# Editing an antibody against ribonuclease VapC9

The surface this antibody covers on ribonuclease VapC9 runs from the N-terminus across neighboring strands to a helix and its flanking loops. It mixes hydrophobic side chains with charges of both signs. The binder is an Fv, made of heavy and light variable domains.

Target sequence: MTYAILDTNFILSCIRKKIDFFNDIKMMGLKIIIPIQVLDEVRRLSMTAKGKFKDEARLALSLMEKNEFKRVDLYMKNVDNGIVKIAEDNRSYIVATLDREIKNKIKNRKLVIRGEKELEIV

Starting design: VH: EVQLVESGGGLVQPGGSLRLSCVASGLTFGIYANSWVRQAPGKGLEWVSAISGDGSSTYYSDSVKGRFTISRDSSMNTLYLQMDSLRVEDTAVYFCARHSPVLYDKYGILTIYIEYWGQGTLVTVSS VL: QSVVTQPPSVSAAPGQKVTISCSGGSFDSGSGFVSWYQQLPGTAPKLLIYDNDDRASGIPDRFSGSKSGTSATLDITGLQTGDEADYYCGTLDRTTGRWVFGGGTKLTVL

In silico complex, binder last:
């Protein structure tokens, strides 16, 4: 079974659009990896962001507690560079990102949000 | 393309030394555990040695401990095996291996496997 | 160290099913993870199965893995002559941090 590795903006955008990405990714036959650095970023936002963004981060953490995924250490503070690096080294990983710069740097398949509520592998 | 290419094998007398090298292209050794695995003629796979993803820990089978030293050079993307005090029973094809990323489940239990293999280099220890 | 046991050989006719077992002290409890490797004659090993039951990229679904208690199995259905190879299970011994392979199983397709 293939892994999808998720970045922070993908997770938060799914929350904002009310996409159940844990269930939807599972239904695509994929397993989930969330980098430890992404988890740390969501935790930081849950404590320091304002208004709706704080609520989105808190909901993301709550969903993570209820769902199965694996964790990986990127060994980098720069999450974007870490994701590019692990994607280059693991060509079977599908990369769930909205970041155009990440998408342009990798050859892996990408998991994207299509329209308002759907996930698509491209 | 992903490749692991071993070199440094050859014929050596008992008590001699060899240094094996493995150069990676299309992937890196850094942050991943790396192993040497050997296979004597007509025999099964035998794990020899590993180095952890951060390079802080090294591991050896009892058959080679004290005689072999694993190391790597991240700047040259190269894994090494220094083999000293070689014995006839060390005769084998030596494979370079890169493990998967270390993944942790929600209980903190790690999973790891060997994802990429080189084609091997032959070491013959004979008088 | 822990000994990981496999049958030394198995055989079956084309189109049939074989099961290759893997067991030993390194699998105690069932919390560990097993991977399986195929070595075709004269070649390097390659990954078939990881995390007990996940197929590596490009591996057909007639190869499947499972783990129950202290043992793991590799099932191969629809046997083809190209499946003749040596098969190895592998696992990490968590108490020592050392990798361990099973002794290997030679598959013959008759």
């Amino acid at each position: 079974m293939t892994y999808a590795i998720l970045d922070t903006n993908f997770i938060l955008s799914c929350i904002r659009k009310k996409i159940d990405f844990f269930n939807d990714i599972k239904m695509m036959g994929l397993k989930i990896i969330i980098p430890i650095q992404v988890l740390d970023e969501v935790r930081r936002l849950s404590m320091t962001a304002k208004g709706k963004f704080k609520d989105e981060a808190r909901l993301a953490l709550s969903l993570m507690e209820k769902n199965e995924f694996k964790r990986v250490d990127l060994y980098m503070k720069n999450v974007d560079n870490g994701i590019v690096k692990i994607a280059e080294d693991n060509r079977s990983y599908i990369v769930a990102t909205l970041d155009r710069e990440i998408k342009n740097k990798i050859k892996n398949r990408k998991l994207v949000i299509r329209g308002e509520k759907e996930l698509e592998i491209v | 393309e992903v490749q692991l290419v071993e070199s440094g094998g050859g014929l050596v007398q008992p008590g001699g030394s060899l240094r094996l090298s493995c150069v990676a292209s299309g992937l890196t050794f850094g942050i991943y555990a790396n192993s040497w695995v050997r296979q004597a003629p007509g025999k099964g796979l035998e794990w020899v040695s590993a180095i952890s993803g951060d390079g802080s820990s090294t591991y050896y089978s009892d058959s080679v401990k004290g005689r072999f030293t694993i190391s790597r050079d991240s700047s040259m993307n190269t894994l090494y095996l220094q083999m000293d005090s070689l014995r006839v029973e060390d005769t084998a094809v030596y494979f370079c291996a890169r493990h998967s990323p270390v993944l942790y489940d929600k209980y903190g239990i790690l999973t790891i496997y060997i994802e990429y293999w080189g084609q091997g280099t032959l070491v013959t220890v004979s008088s | 160290q822990s000994v990981v046991t496999q049958p030394p050989s198995v055989s079956a006719a084309p189109g049939q099913k074989v099961t290759i077992s893997c067991s030993g002290g390194s699998f105690d409890s069932g919390s560990g993870f097993v991977s399986w490797y195929q070595q075709l004659p004269g070649t390097a090993p390659k990954l078939l199965i990881y995390d007990n039951d996940d197929r590596a990229s490009g591996i057909p679904d007639r190869f499947s893995g499972s783990k129950s208690g202290t043992s793991a199995t590799l099932d191969i259905t629809g046997l083809q002559t190209g499946d003749e190879a040596d098969y190895y299970c592998g696992t990490l011994d968590r108490t020592t941090g050392r990798w361990v392979f099973g002794g290997g199983t030679k598959l013959t397709v008759l």

Nothing here has been tested at the bench: structures and binding effects all come from computation. Numbering is sequential along each chain, rather than following an antibody scheme. Binder residues are marked heavy or light, and unmarked residues belong to the target. Each candidate is built on and compared with the reference, the best design so far.

## 1. Heavy L103A and light D54M

Heavy L103A with light D54M is predicted to be deleterious. In CDR-H3, the leucine lies against target Y3, I33, K70 and V72, while alanine reaches only V72. In CDR-L2, methionine packs against the target's N-terminus and K31 but gives up the aspartate's salt bridge to K31. Either loss could be responsible.

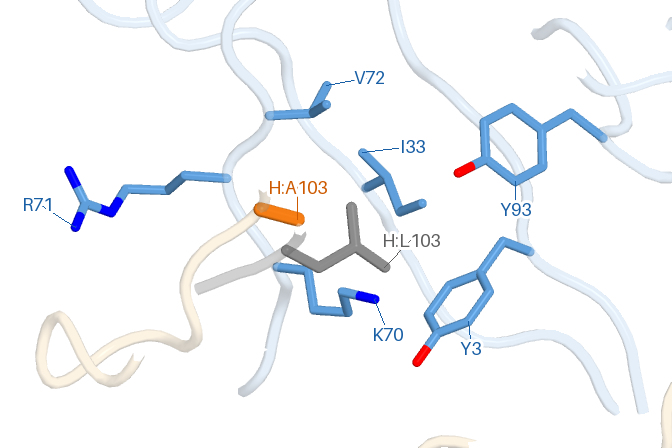
Heavy L103A near target Y3, I33, K70 and V72, with the old side chain gray, the new one orange and target residues blue. These views use one predicted model apiece and draw its polar contacts as dashes; the description keeps to bonds found in a majority of the models.

## 2. Heavy Y104F and D105Y

For heavy Y104F plus D105Y, the predicted effect is strongly negative. In the reference, heavy Y104 pairs backbone to backbone with target R71 and rests on that residue, while heavy D105 only grazes F69, K70 and R71. The candidate cannot be placed reliably, so the missing hydroxyl and the added bulk both remain suspects.

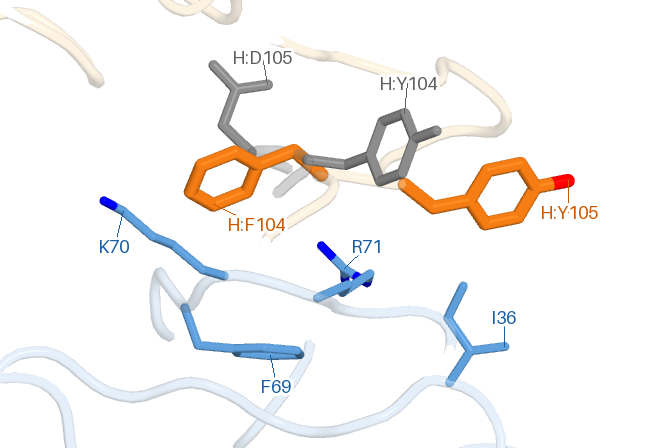
Heavy Y104F and D105Y beside target I36, F69, K70 and R71.

## 3. Heavy L27T and Y32D

Heavy L27T and Y32D, both in CDR-H1, are predicted to be neutral together. The aspartate loses the tyrosine's hydrogen bonds to target D89 and N90 and its packing on D89. Threonine, however, bonds to the D89 backbone, which leucine only brushes. One edit may offset the other, and the reference stands.

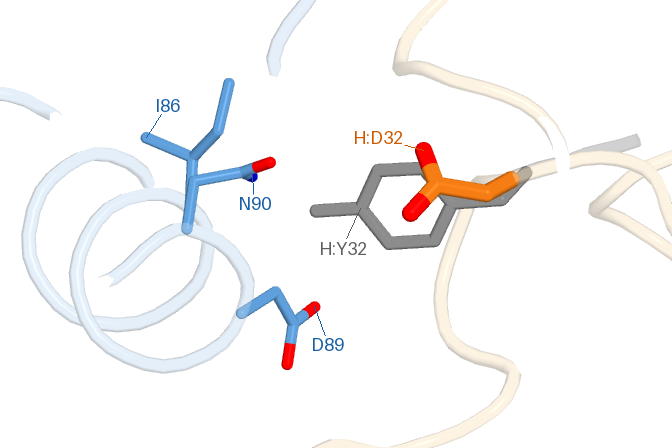
Heavy Y32D with target I86, D89 and N90.

## 4. Heavy Y104P and Y116H

With heavy Y104P and Y116H, the modelled interaction gets much weaker, and no dependable pose emerges. Proline has no amide hydrogen and restricts the backbone, so it plausibly disrupts the pairing with target R71. Heavy Y116 has no stable target contact to lose, though an indirect effect is possible.

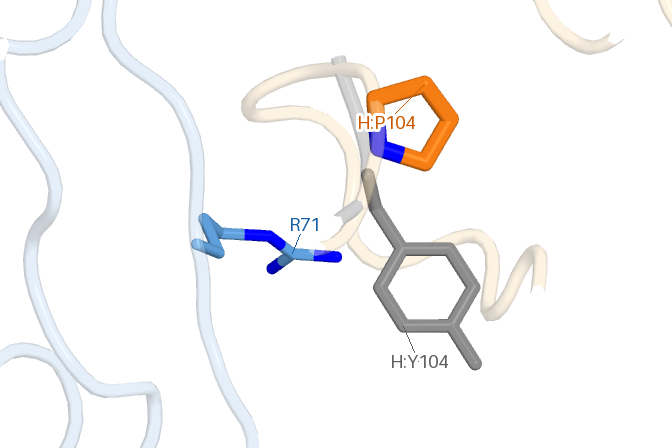
Heavy Y104P next to target R71.

## 5. Heavy T111D

Heavy T111D is computed to be favorable. The CDR-H3 threonine simply rests against target K70, whereas aspartate forms a salt bridge with it. Light F33 also settles against K70, although heavy T28 loosens its hold on D89. Matching the lysine's charge is the likely gain, and this candidate becomes the reference.

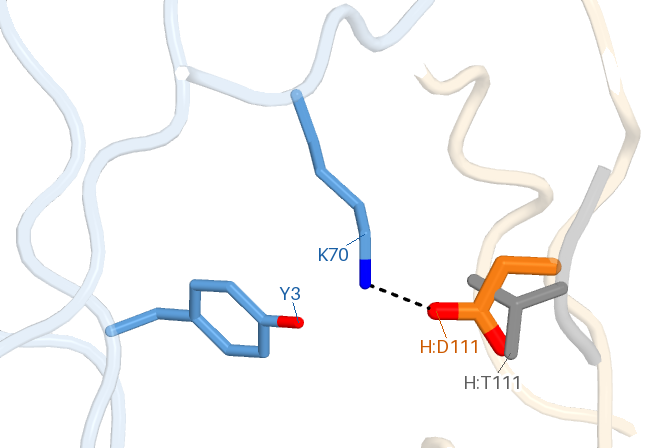
Heavy T111D with target Y3 and K70.

## 6. Heavy I31Y and S56R

The predicted effect of heavy I31Y with S56R is positive. In CDR-H1, isoleucine touches only target Y75, but the larger aromatic ring extends to M76 and K85 as well. Heavy position 56, in CDR-H2, makes no lasting contact before or after. The broader packing is the likelier explanation, though the edits are not tested separately. Both join the reference.

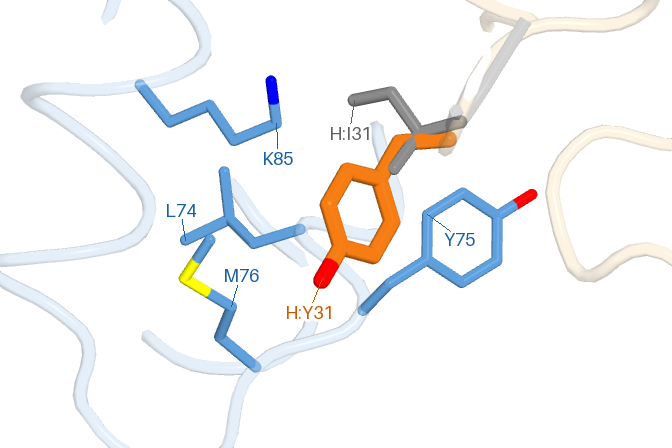
Heavy I31Y among target L74, Y75, M76 and K85.

## 7. Heavy P101T

Heavy P101T is predicted to be severely deleterious. The CDR-H3 proline nestles against target I86, N90 and Y93, and with threonine the model finds no convincing binding arrangement. Proline's ring probably supplies both a close fit and a constraint on the loop's shape.

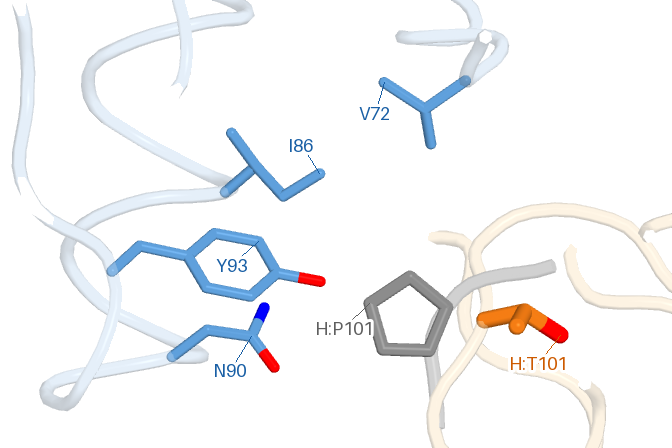
Heavy P101T laid onto the reference pose, with target V72, I86, N90 and Y93.

## 8. Heavy Y32R and D105Y

Combining heavy Y32R with D105Y is computed to be highly unfavorable. Arginine replaces the tyrosine that bonds to target D89 and N90, and a bulky ring replaces the aspartate skimming F69 through R71. The resulting pose is too uncertain to interpret. Heavy D105Y is shared with candidate 2, which casts suspicion on it without isolating it.

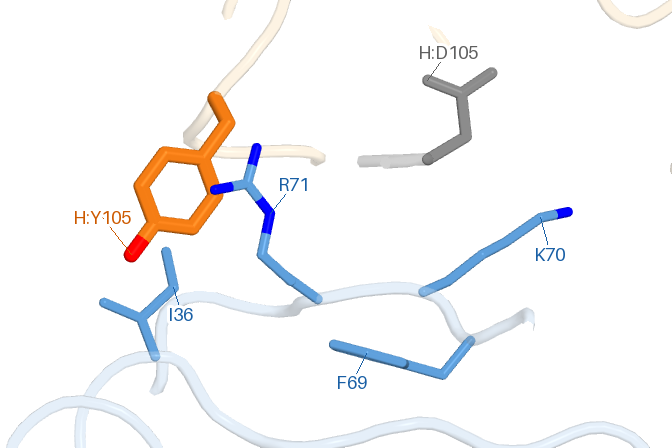
Heavy D105Y superimposed on the reference pose, beside target I36, F69, K70 and R71.

## 9. Heavy D54W and light D54V

Heavy D54W and light D54V make the modelled interaction weaker. In CDR-H2, tryptophan lies against target Y75, as the aspartate does. On the light chain, valine still touches M1 and K31 but loses the hydrogen bond to the M1 backbone and the salt bridge to K31. Light D53 takes over that bridge, while heavy K106 loses its own to E68. As in candidate 1, a hydrophobic residue at light 54 accompanies a decline, but again alongside another edit.

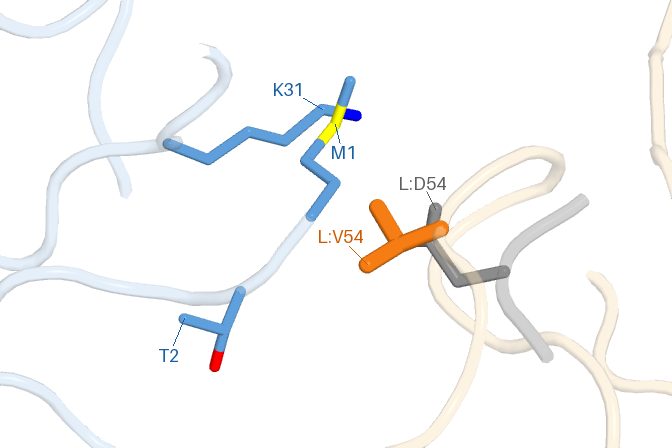
Light D54V near target M1, T2 and K31.

## 10. Heavy Y104N

For heavy Y104N alone, the predicted effect is sharply negative. Asparagine keeps neither the backbone pairing nor the packing with target R71, and neighboring heavy L103 pulls away from Y3 and I33. Since asparagine could make the same backbone bond in principle, the tyrosine side chain probably helps hold the loop in place.

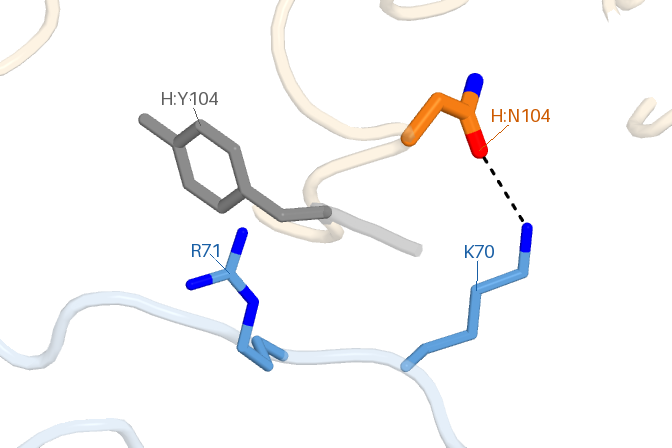
Heavy Y104N with target K70 and R71.

## 11. Heavy G108W and D111E

Heavy G108W with D111E is predicted to be deleterious. Tryptophan adds packing on target I36 and R71, where the CDR-H3 glycine has no steady contact. Glutamate keeps the salt bridge to K70 but not the aspartate's packing, and light F33 and light D51 lose touch with K70 and Y3 respectively. Either the longer acid or the new ring may disturb the fit.

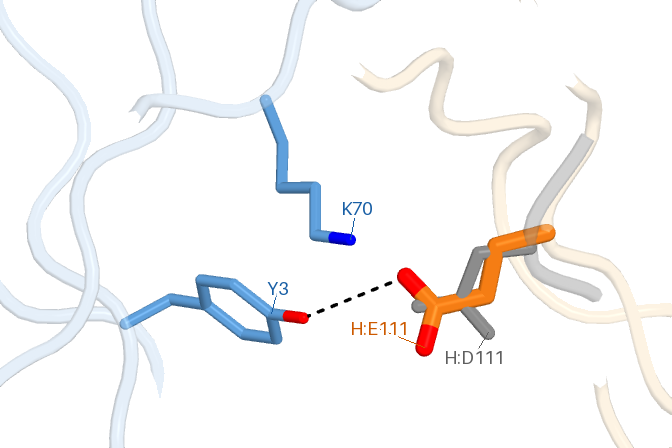
Heavy D111E alongside target Y3 and K70.

## 12. Heavy Y104P and light Y50W

The modelled interaction gets far weaker with heavy Y104P and light Y50W, leaving no trustworthy pose. Proline again probably upsets the pairing with target R71. In the light framework, tryptophan removes the hydroxyl available to bond with the M1 backbone, but its share of the loss is unknown.

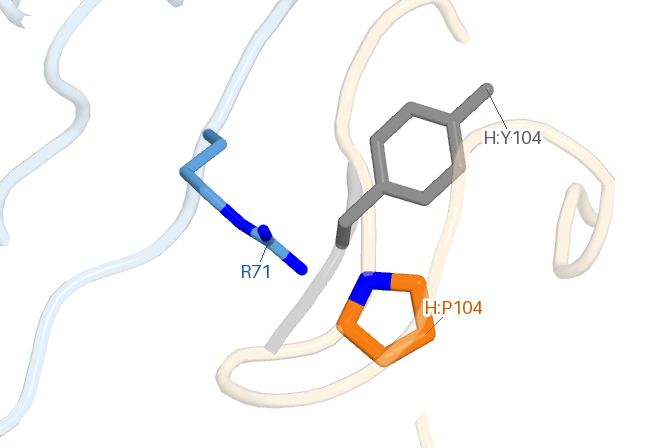
Heavy Y104P and target R71.

## 13. Heavy V102A and K106N

Heavy V102A with K106N, both in CDR-H3, is predicted to be beneficial. Valine and alanine alike make only glancing contact with target R71 and V72. Asparagine trades the lysine's salt bridge and packing with E68 for hydrogen bonds to the backbone of N67 and F69. A short amide gripping the main chain may be worth more than a flexible charge pair, though the alanine could also contribute. Heavy Y104 stops packing on R71 but retains its backbone bond. Both edits enter the reference.

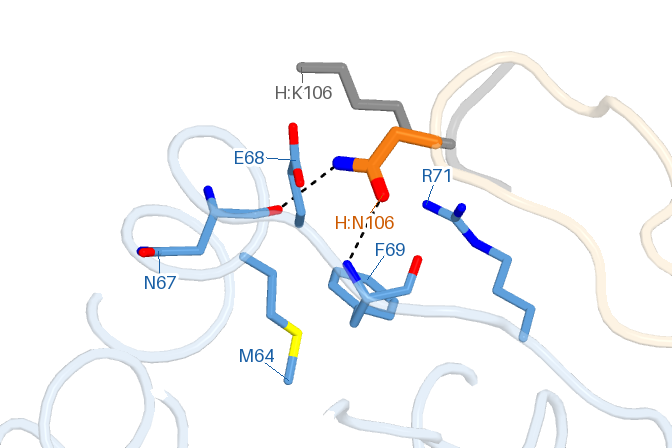
Heavy K106N near target M64, N67, E68, F69 and R71.

## 14. Heavy P101I

Heavy P101I is computed to be very unfavorable. Isoleucine touches target V72 instead of the proline's partners I86, N90 and Y93. Further along the loop, heavy L103 loses V72 and heavy N106 loses N67. With polar threonine and hydrophobic isoleucine both faring badly, proline's shape seems to be what matters.

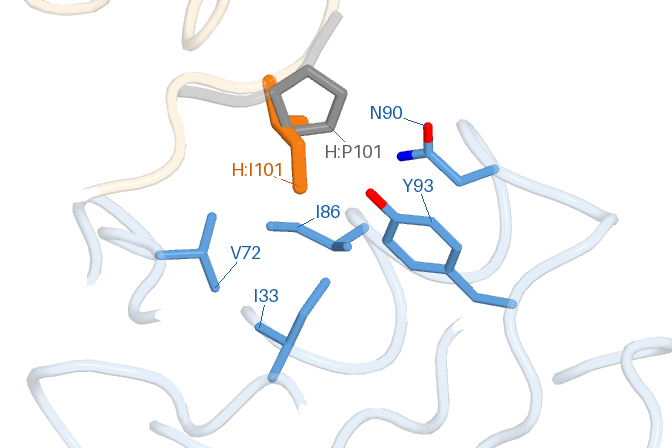
Heavy P101I among target I33, V72, I86, N90 and Y93.

## 15. Heavy D54L

The predicted effect of heavy D54L is neutral. Leucine rests against target Y75 just as aspartate does, suggesting that this contact does not depend on charge. The reference keeps its aspartate.

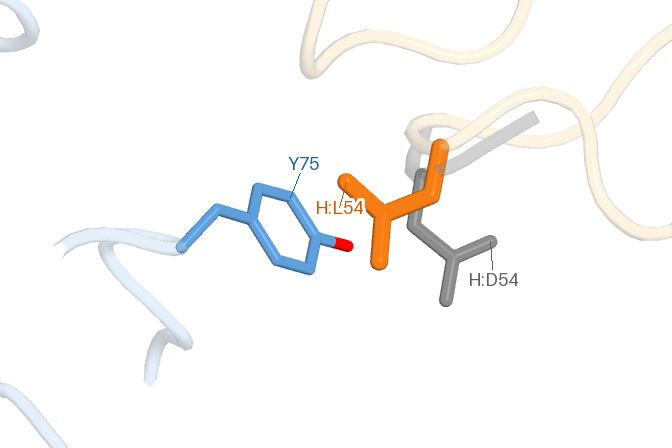
Heavy D54L beside target Y75.

## What VapC9 wants from a binder

The best design is candidate 13, carrying heavy I31Y, S56R, V102A, K106N and T111D. It has a confidently modelled interface and is predicted to bind far better than the start.

Final design: VH: EVQLVESGGGLVQPGGSLRLSCVASGLTFGYYANSWVRQAPGKGLEWVSAISGDGRSTYYSDSVKGRFTISRDSSMNTLYLQMDSLRVEDTAVYFCARHSPALYDNYGILDIYIEYWGQGTLVTVSS VL: QSVVTQPPSVSAAPGQKVTISCSGGSFDSGSGFVSWYQQLPGTAPKLLIYDNDDRASGIPDRFSGSKSGTSATLDITGLQTGDEADYYCGTLDRTTGRWVFGGGTKLTVL

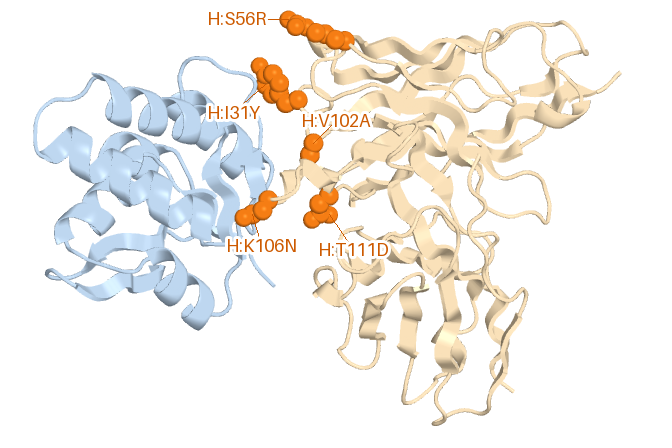
The final complex, with the target pale blue, the binder pale orange and side chains that differ from the start as orange spheres.

The predictions favor an interface built around CDR-H3. Their clearest preferences are proline at heavy 101 against target I86, N90 and Y93, tyrosine at heavy 104 pairing with the R71 backbone, and aspartate at heavy 111 opposite K70.

With less certainty, because the edits come in pairs, they favor leucine at heavy 103 over Y3, I33 and V72, asparagine at heavy 106 along the N67 and F69 backbone, an aromatic ring at heavy 31 spanning Y75, M76 and K85, and an acid at light 54 near K31. Heavy 54 accepts either aspartate or leucine.

Above all, the predictions argue against replacing heavy P101 or Y104. Bulky rings at heavy 105 or 108 and hydrophobic residues at light 54 also look risky, even where they add packing.